# Side-chain substitutions in a minibinder against dihydrofolate reductase

An arginine projects from a loop of the target, dihydrofolate reductase from Tissierellia, toward a phenylalanine, an aspartate and a glutamate of a 66-residue helical minibinder. Beside it lies a hydrophobic patch edged with charged residues.

Target sequence: MFAIVNVDENWGIGADNDMLVHLKSDLEFFKETTMGKLILMGRKTYETLPDKKPLPGRRNVILTRSDINPEGYEVIHSPEKAMEIYSEMNPDDFAIIGGAEVYKMFLPYCEKAIITKTHTAFERVEKYFPNLDEYEDWEIESEGETVEDPQIDYHIVVYKNNNVKKWDGVKF

Starting binder sequence: MSPLERAVRAFEEDEEARRRFVRLYREDFEALKAFVRAWYEERGLGEEVKFGDLLFDLMERFDAQQ

Predicted structure:
């Protein structure tokens, strides 16, 4: 299981029910990284997808308490069901793509977090990803070079979890 | 109302529990989980409500309010 996320300098991920920024080359990286895999998202993240259409070539799964059934998605209602699905999969094939509540819930079970760090601090930020630099169990595995972008420069940092929690098959 | 809906309502009406949830949600998720678990166990909800379902429902509701 891995998390993939775009953050600002303060680990901000969203405002006004949307991502803080949309960078074309980062979206291409996201597509390449998640292609052929399961992507787990919360209801708000589903609602922000273009035309609410599932991302092609991926198994699109929504975790929500809401009674929705959009075409092309698998909808689950419990975090334990997500872990049951995960237990049958290769760890590298299960991606957490947001939002804040889903990242927080599953981060302890993630082996890696793939972080796009945008080189700015946005003024209006409502939602945050946990600051992995404050956690002893999380360390930088790799740090990419700066990508120059006409909007905002960024670089990609891969964090490794040295204390991956194991689900016991019974309870969350 | 389902057992889960009753538990969620009881948590939201517990003003001290709500205030503590709001503080911990951003600051320390392991402390948040431990607090909600203690609240859940004190009320003997284990026969009717799964802890993971209660925790996620509260987190989804709080996230939607931000």
């Amino acid at each position: 299981m891995f998390a993939i996320v775009n953050v600002d300098e303060n680990w901000g991920i969203g405002a006004d029910n949307d991502m803080l920024v949309h960078l074309k080359s980062d979206l291409e990286f996201f597509k390449e990284t998640t292609m052929g895999k399961l992507i787990l998202m919360g209801r708000k993240t589903y609602e922000t997808l273009p035309d609410k259409k599932p991302l092609p070539g991926r198994r699109n799964v929504i975790l929500t308490r809401s009674d929705i059934n959009p075409e092309g998605y698998e909808v689950i209602h419990s975090p334990e069901k997500a872990m049951e699905i995960y237990s049958e999969m290769n760890p590298d094939d299960f991606a957490i793509i947001g939002g804040a509540e889903v990242y927080k819930m599953f981060l302890p079970y993630c082996e890696k977090a793939i972080i796009t760090k945008t080189h700015t601090a946005f003024e209006r930020v409502e939602k945050y990803f946990p600051n992995l630099d404050e956690y002893e169990d999380w360390e930088i595995e790799s740090e990419g070079e700066t990508v120059e972008d006409p909007q905002i420069d960024y670089h990609i940092v891969v964090y490794k979890n040295n204390n991956v929690k194991k689900w016991d098959g019974v309870k969350f | 109302m389902s057992p889960l809906e009753r538990a969620v309502r009881a948590f939201e009406e517990d003003e001290e529990a709500r205030r503590r949830f709001v503080r911990l949600y951003r600051e320390d998720f392991e402390a948040l989980k431990a607090f909600v678990r203690a609240w859940y166990e004190e009320r003997g909800l284990g026969e009717e409500v799964k802890f993971g379902d209660l925790l996620f429902d509260l987190m989804e509701r709080f996230d939607a309010q931000q």

All structures and effects on binding described here come from computation rather than measurement. Each mutant is made from, and compared with, the best design so far, called the incumbent.

## L4->W

The predicted result of L4->W is an improvement. In the binder's first helix, leucine only grazes target R65, whereas the broader tryptophan rests against it. Elsewhere, binder D53 gains a salt bridge to target R65 and a hydrogen bond to S78, and binder F56 reaches target V102, although binder E60 stops packing against the arginine. The benefit may come from the indole itself or from these adjustments. This mutant becomes the incumbent.

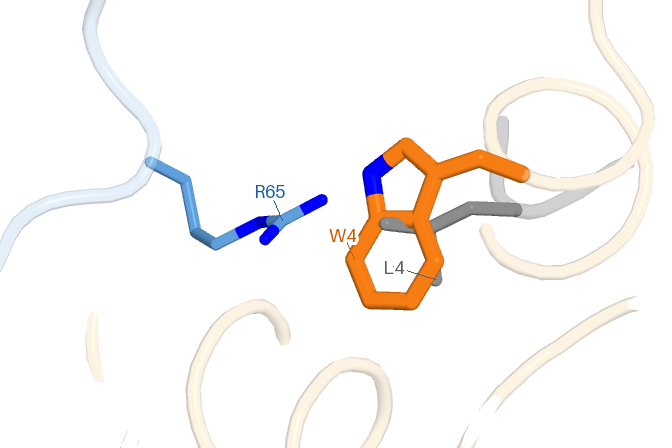
L4->W beside target R65, with the old side chain in gray, the new one in orange and the target in blue. Dashes in these pictures mark polar contacts in a single prediction; the description keeps to bonds found in a majority of the models.

## R37->E/F56->W

R37->E/F56->W is likely a large setback. In the incumbent, R37 in helix 3 hydrogen-bonds to the backbone of target F172, while F56 in helix 4 nestles among target L63, R65, P79, E101, V102 and M105. The mutant cannot be placed reliably on the target. Glutamate cannot donate that hydrogen bond, and tryptophan may be too bulky for the patch, so either could be responsible.

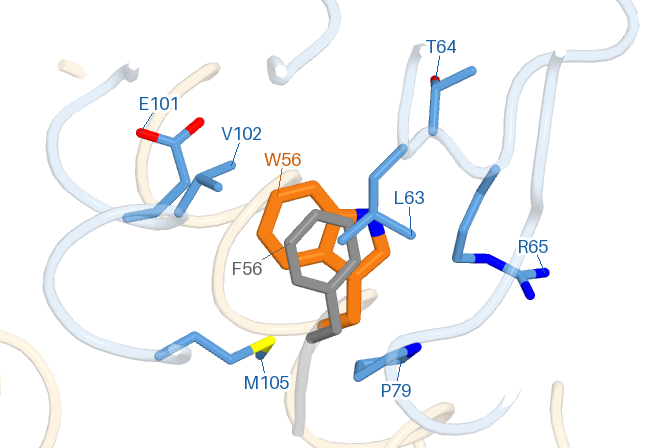
F56->W among target L63, R65, P79, V102 and M105.

## R20->E/D57->E

With R20->E/D57->E, the binder is predicted to hold the target far more loosely. Binder R20, in helix 2, has no lasting partner on the target, but D57 in helix 4 forms a salt bridge with target R65. No dependable arrangement emerges for the mutant. The extra methylene at position 57 may misplace the carboxylate, though an indirect effect of the charge reversal at position 20 is also possible.

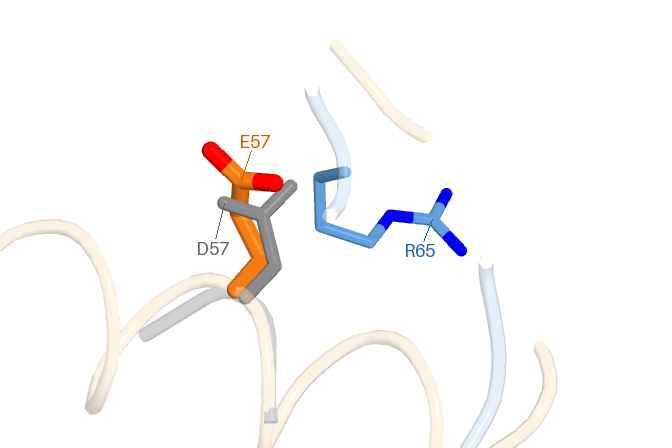
D57->E beside target R65.

## D57->G/E60->M

For D57->G/E60->M, the computed verdict is a severe setback. Both positions lie in helix 4, where D57 pairs with target R65 and E60 hydrogen-bonds to target T64 and the R65 backbone. The mutant's position on the target is uncertain. Removing both carboxylates plausibly releases this target loop, and glycine may also weaken the binder's helix.

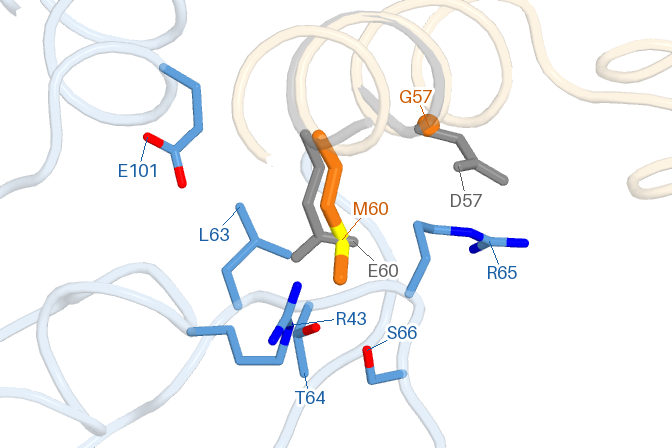
D57->G/E60->M laid onto the incumbent's pose, near target T64, R65 and S66.

## K50->Y/D53->K

K50->Y/D53->K is likely a major step back. Binder K50, in a loop, forms a salt bridge with target E80, and D53 in helix 4 engages target R65 and S78. The mutant yields no trustworthy complex. Tyrosine gives up the charge that complements the target glutamate, while lysine brings a positive charge toward the target arginine, so poorer electrostatics is a reasonable inference.

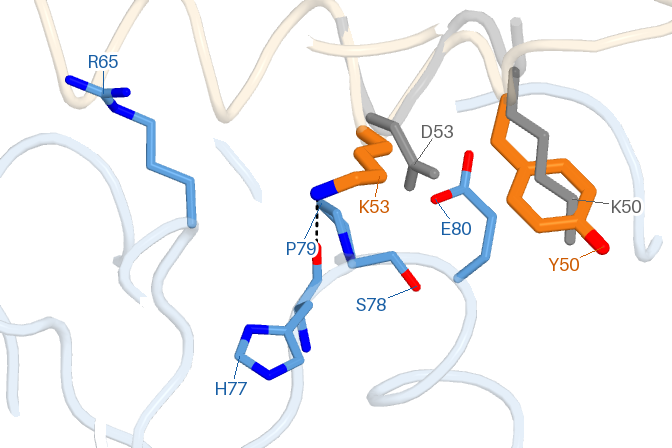
K50->Y/D53->K near target R65, S78 and E80.

## Y25->K

Once Y25->K is introduced, the binder is expected to bind much more weakly. The tyrosine, in helix 2, lies against target K104 and makes a backbone hydrogen bond to it; with lysine, the binder finds no well-defined placement. This single substitution ties the loss to position 25, probably because an aromatic surface beside the target lysine gives way to a repelling charge.

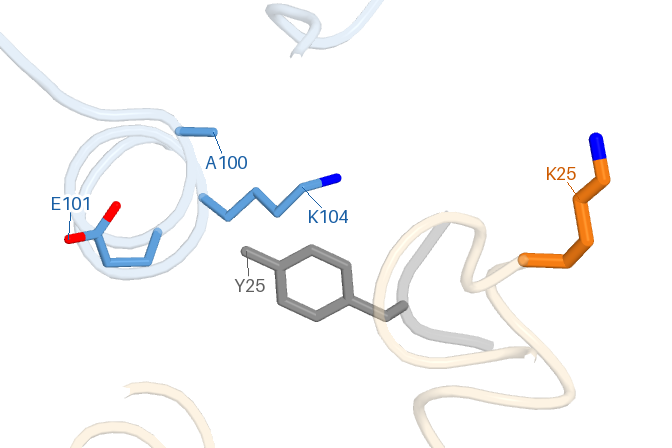
Y25->K overlaid on the incumbent's pose, with target A100, E101 and K104.

## R26->N/E60->Q

The prediction for R26->N/E60->Q is a large setback. Binder R26, in helix 2, makes no persistent contact in the incumbent, whereas E60 hydrogen-bonds to the target at T64 and R65. Glutamine keeps the shape of glutamate but loses its charge, which could weaken those bonds. The mutant's interface is unresolved, however, and a contribution from position 26 cannot be excluded.

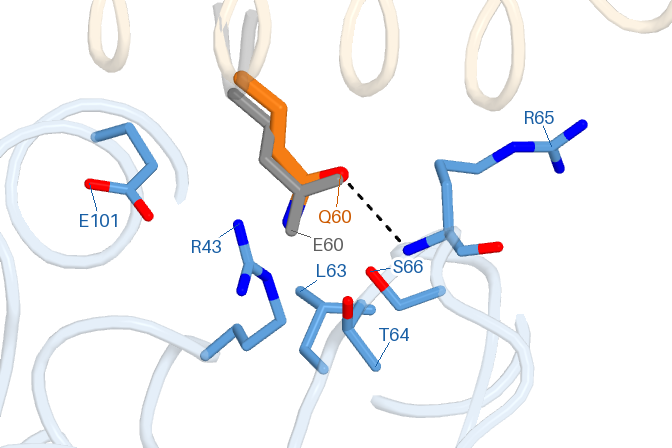
E60->Q near target R43, T64 and R65.

## M59->Q/Q66->E

M59->Q/Q66->E is likely a substantial setback. M59 in helix 4 touches target E101, K104 and M105, of which glutamine retains only E101. At the binder's end, Q66 skims target E126, and glutamate there sets like charges close together. Binder F29 also loses its packing with target M105, as does binder D63 with target E101. Reduced hydrophobic contact and added repulsion may both contribute.

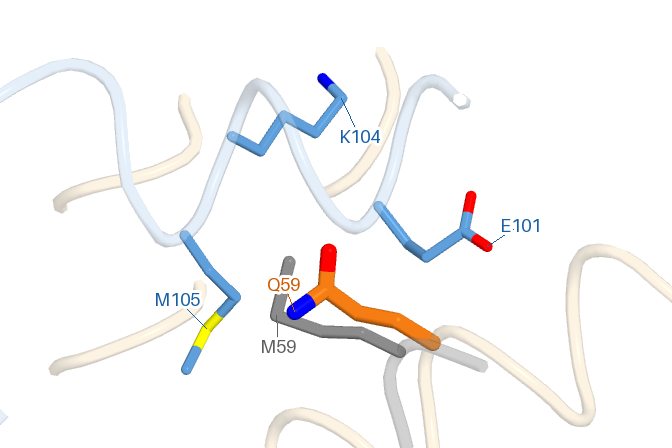
M59->Q beside target E101, K104 and M105.

## G52->Y/D53->I

With G52->Y/D53->I in place, modelled binding is far weaker. G52 in helix 4 sits just within reach of target P79, M105 and F172, and its neighbor D53 bonds to target R65 and S78. No credible docking remains. Tyrosine may not fit where glycine does, and isoleucine cannot reproduce the polar interactions of aspartate.

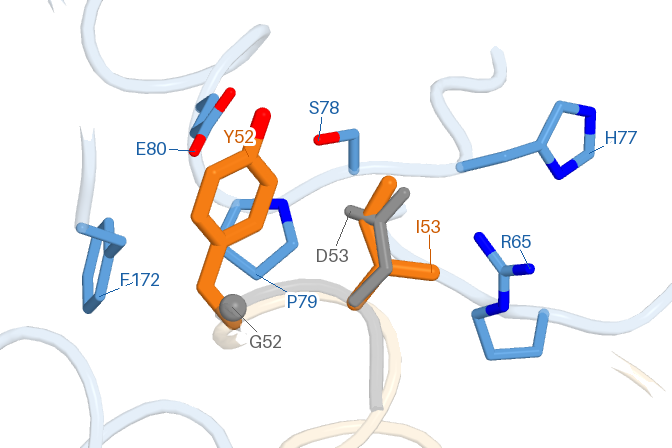
G52->Y/D53->I superimposed on the incumbent's pose, near target R65, S78, P79 and F172.

## F56->M/D57->W

The computed outcome of F56->M/D57->W is a heavy setback. Binder F56 occupies the patch around target L63, P79 and M105, with binder D57 holding target R65 alongside. The mutant's contacts cannot be assigned with confidence. A flexible methionine may fill the patch less well than a flat ring, and tryptophan forfeits the salt bridge.

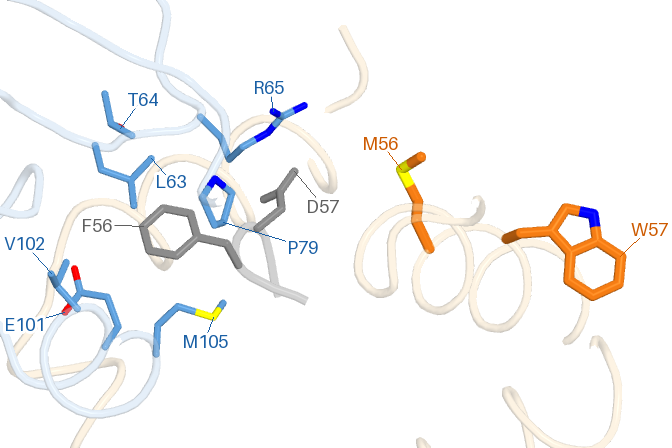
F56->M/D57->W laid onto the incumbent's pose, among target L63, R65, P79 and M105.

## K33->R/L55->S

K33->R/L55->S is likely a large loss. K33 in helix 3 lies near the like charge of target K165, and L55 in helix 4 leans on target M105. The mutant has no reliable bound geometry. Arginine presumably leaves the repulsion in place, while the small, polar serine withdraws hydrophobic cover from the target methionine.

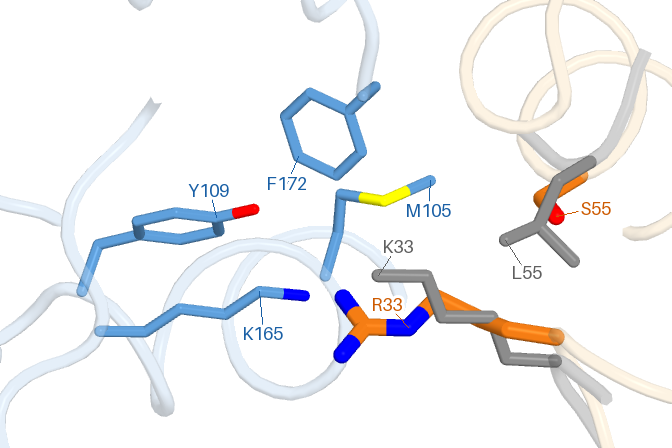
K33->R/L55->S overlaid on the incumbent's pose, with target M105 and K165.

## R26->Y/F56->Y

Once it carries R26->Y/F56->Y, the binder is predicted to bind much more loosely. Binder R26 has no stable contact to lose, whereas F56 is surrounded by target residues including L63, V102 and M105. How the mutant would sit is unclear. Burying a hydroxyl in this largely nonpolar patch could be costly, although the two substitutions are not tested separately.

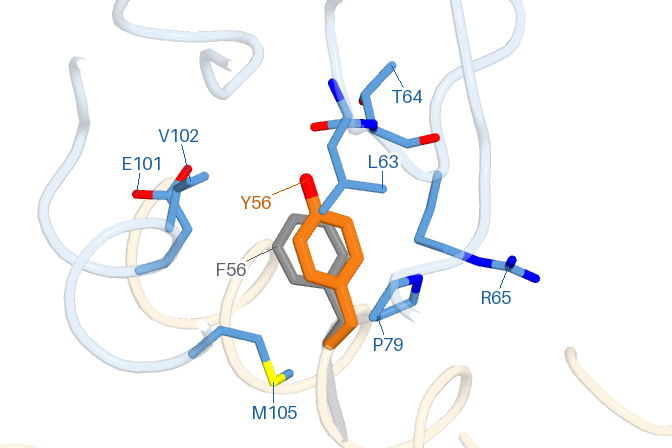
F56->Y superimposed on the incumbent's pose, among target L63, P79, V102 and M105.

## K33->E/A38->R

For K33->E/A38->R, the prediction is an improvement. Reversing the charge at position 33 turns a repulsion with target K165 into a salt bridge. Position 38, also in helix 3, makes no consistent contact before or after. Binder F29 leaves target M105 for L107, P108 and P130, and binder M59 loses its packing with target E101. The new ion pair is the most direct explanation, though it is not isolated. Both substitutions pass into the new incumbent.

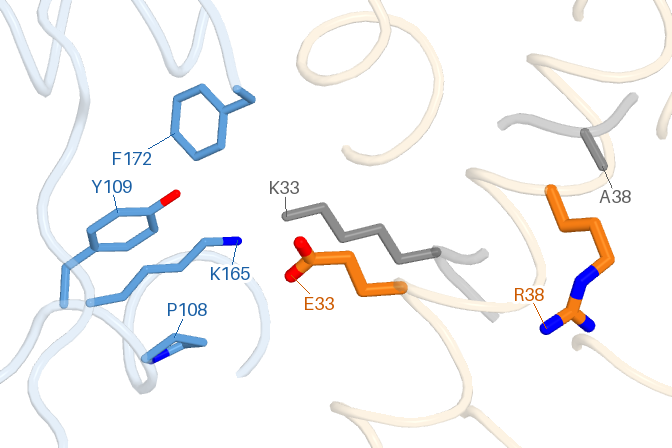
K33->E/A38->R with target P108, Y109, K165 and F172.

## Y25->R/M59->H

Y25->R/M59->H is likely a severe setback. Binder Y25 now hydrogen-bonds to the backbone of target E101 as well as contacting K104, and binder M59 rests on target M105. The mutant settles into no convincing orientation. Like lysine earlier, arginine may be repelled by the target lysine, and histidine is probably a poorer partner for the target methionine.

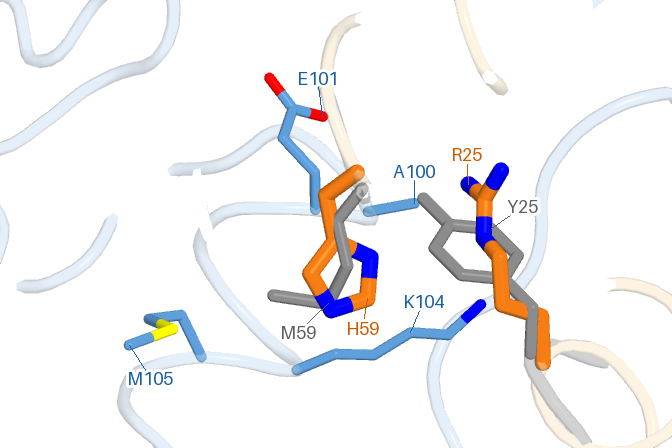
Y25->R/M59->H laid onto the incumbent's pose, near target E101, K104 and M105.

## W4->L/A64->E

Once W4->L/A64->E is introduced, the binder is predicted to bind more tightly. A64 in helix 4 scarcely reaches target R43 and K44, whereas glutamate forms a salt bridge with the former and lies against the latter. Binder W4 by now only brushes target R65, as does the restored leucine. The reversion therefore seems to cost little, and the contacts suggest, without proving, that the gain comes from position 64. This mutant becomes the incumbent.

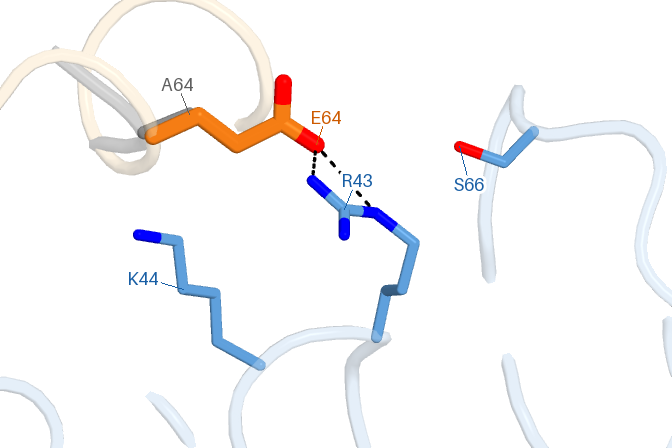
A64->E beside target R43, K44 and S66.

## F29->Y/F56->W

The modelled result of F29->Y/F56->W is a large setback. F29 in helix 3 fits against target K104, L107, P108, P130 and Y135, while binder F56 fills the patch around target L63 and V102. The mutant cannot be positioned with any assurance. Either enlarged ring might crowd its site, and tryptophan at position 56 again arrives with a second substitution, leaving its own effect uncertain.

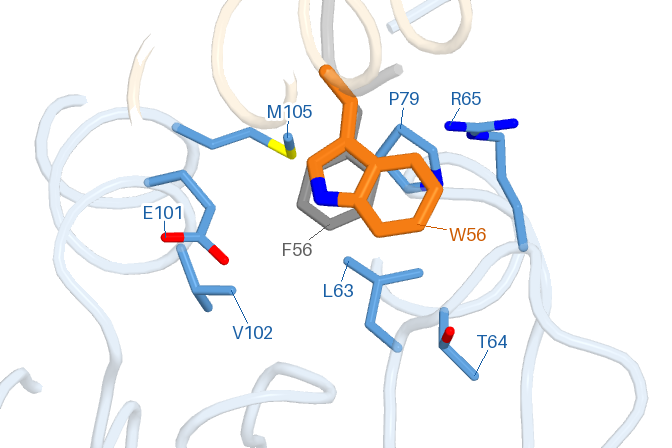
F56->W among target L63, T64, P79, V102 and M105.

## G52->I/M59->K

G52->I/M59->K is likely a major setback. Binder G52 lightly touches target P79, M105 and F172, and binder M59 covers the same methionine. No secure interface is found for the mutant. Branched isoleucine may obstruct the approach of helix 4, and lysine would bring a charge onto a hydrophobic surface near target K104.

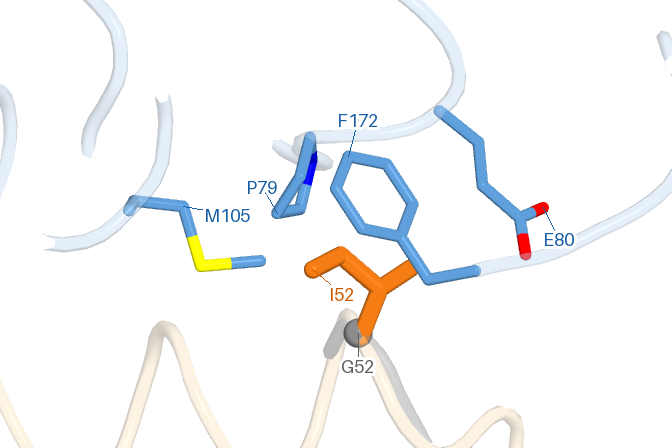
G52->I overlaid on the incumbent's pose, with target P79, E80, M105 and F172.

## The resulting design and the target's preferences

The best design overall comes from the W4->L/A64->E mutant. With position 4 restored, it differs from the start by K33->E/A38->R/A64->E. It is predicted to be far better than the starting binder, and its interface is modelled with confidence.

Final binder sequence: MSPLERAVRAFEEDEEARRRFVRLYREDFEALEAFVRRWYEERGLGEEVKFGDLLFDLMERFDEQQ

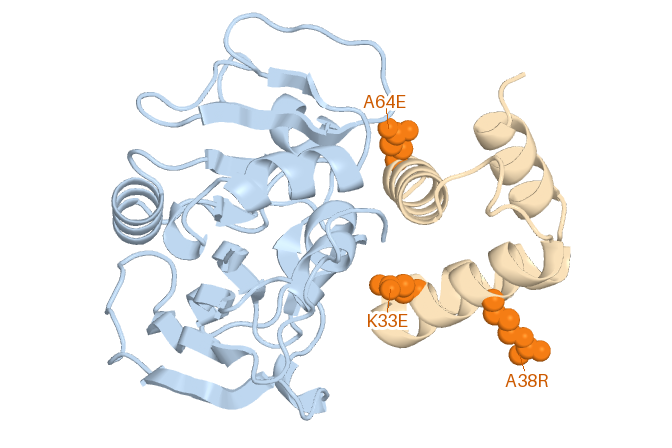
The whole final complex, with the target in pale blue, the binder in pale orange and the side chains that differ from the start as orange spheres.

The predictions favor keeping the binder's hydrophobic center: F56 in the patch formed by target L63, P79, V102 and M105, nonpolar L55 and M59 against target M105, F29 against target L107, P108, P130 and Y135, and Y25 along target K104. Around this center they favor complementary charges, with binder E33 facing target K165, and likewise E64 facing R43, D57 facing R65 and K50 facing E80. Binder E60 accepts hydrogen bonds from the target loop at T64 and R65, while binder D63, never varied, pairs with target K127.

Most substitutions come in pairs, so the case against any one is tentative, except for lysine at position 25. With that reservation, the predictions disfavor a positive charge at binder position 25, bulk at 52, polar residues at 55 or 59, replacement of F56, and changes to the acids at 53, 57 and 60. They favor leaving the central packing intact and adding acidic side chains at the rim, within reach of the target's lysines and arginines.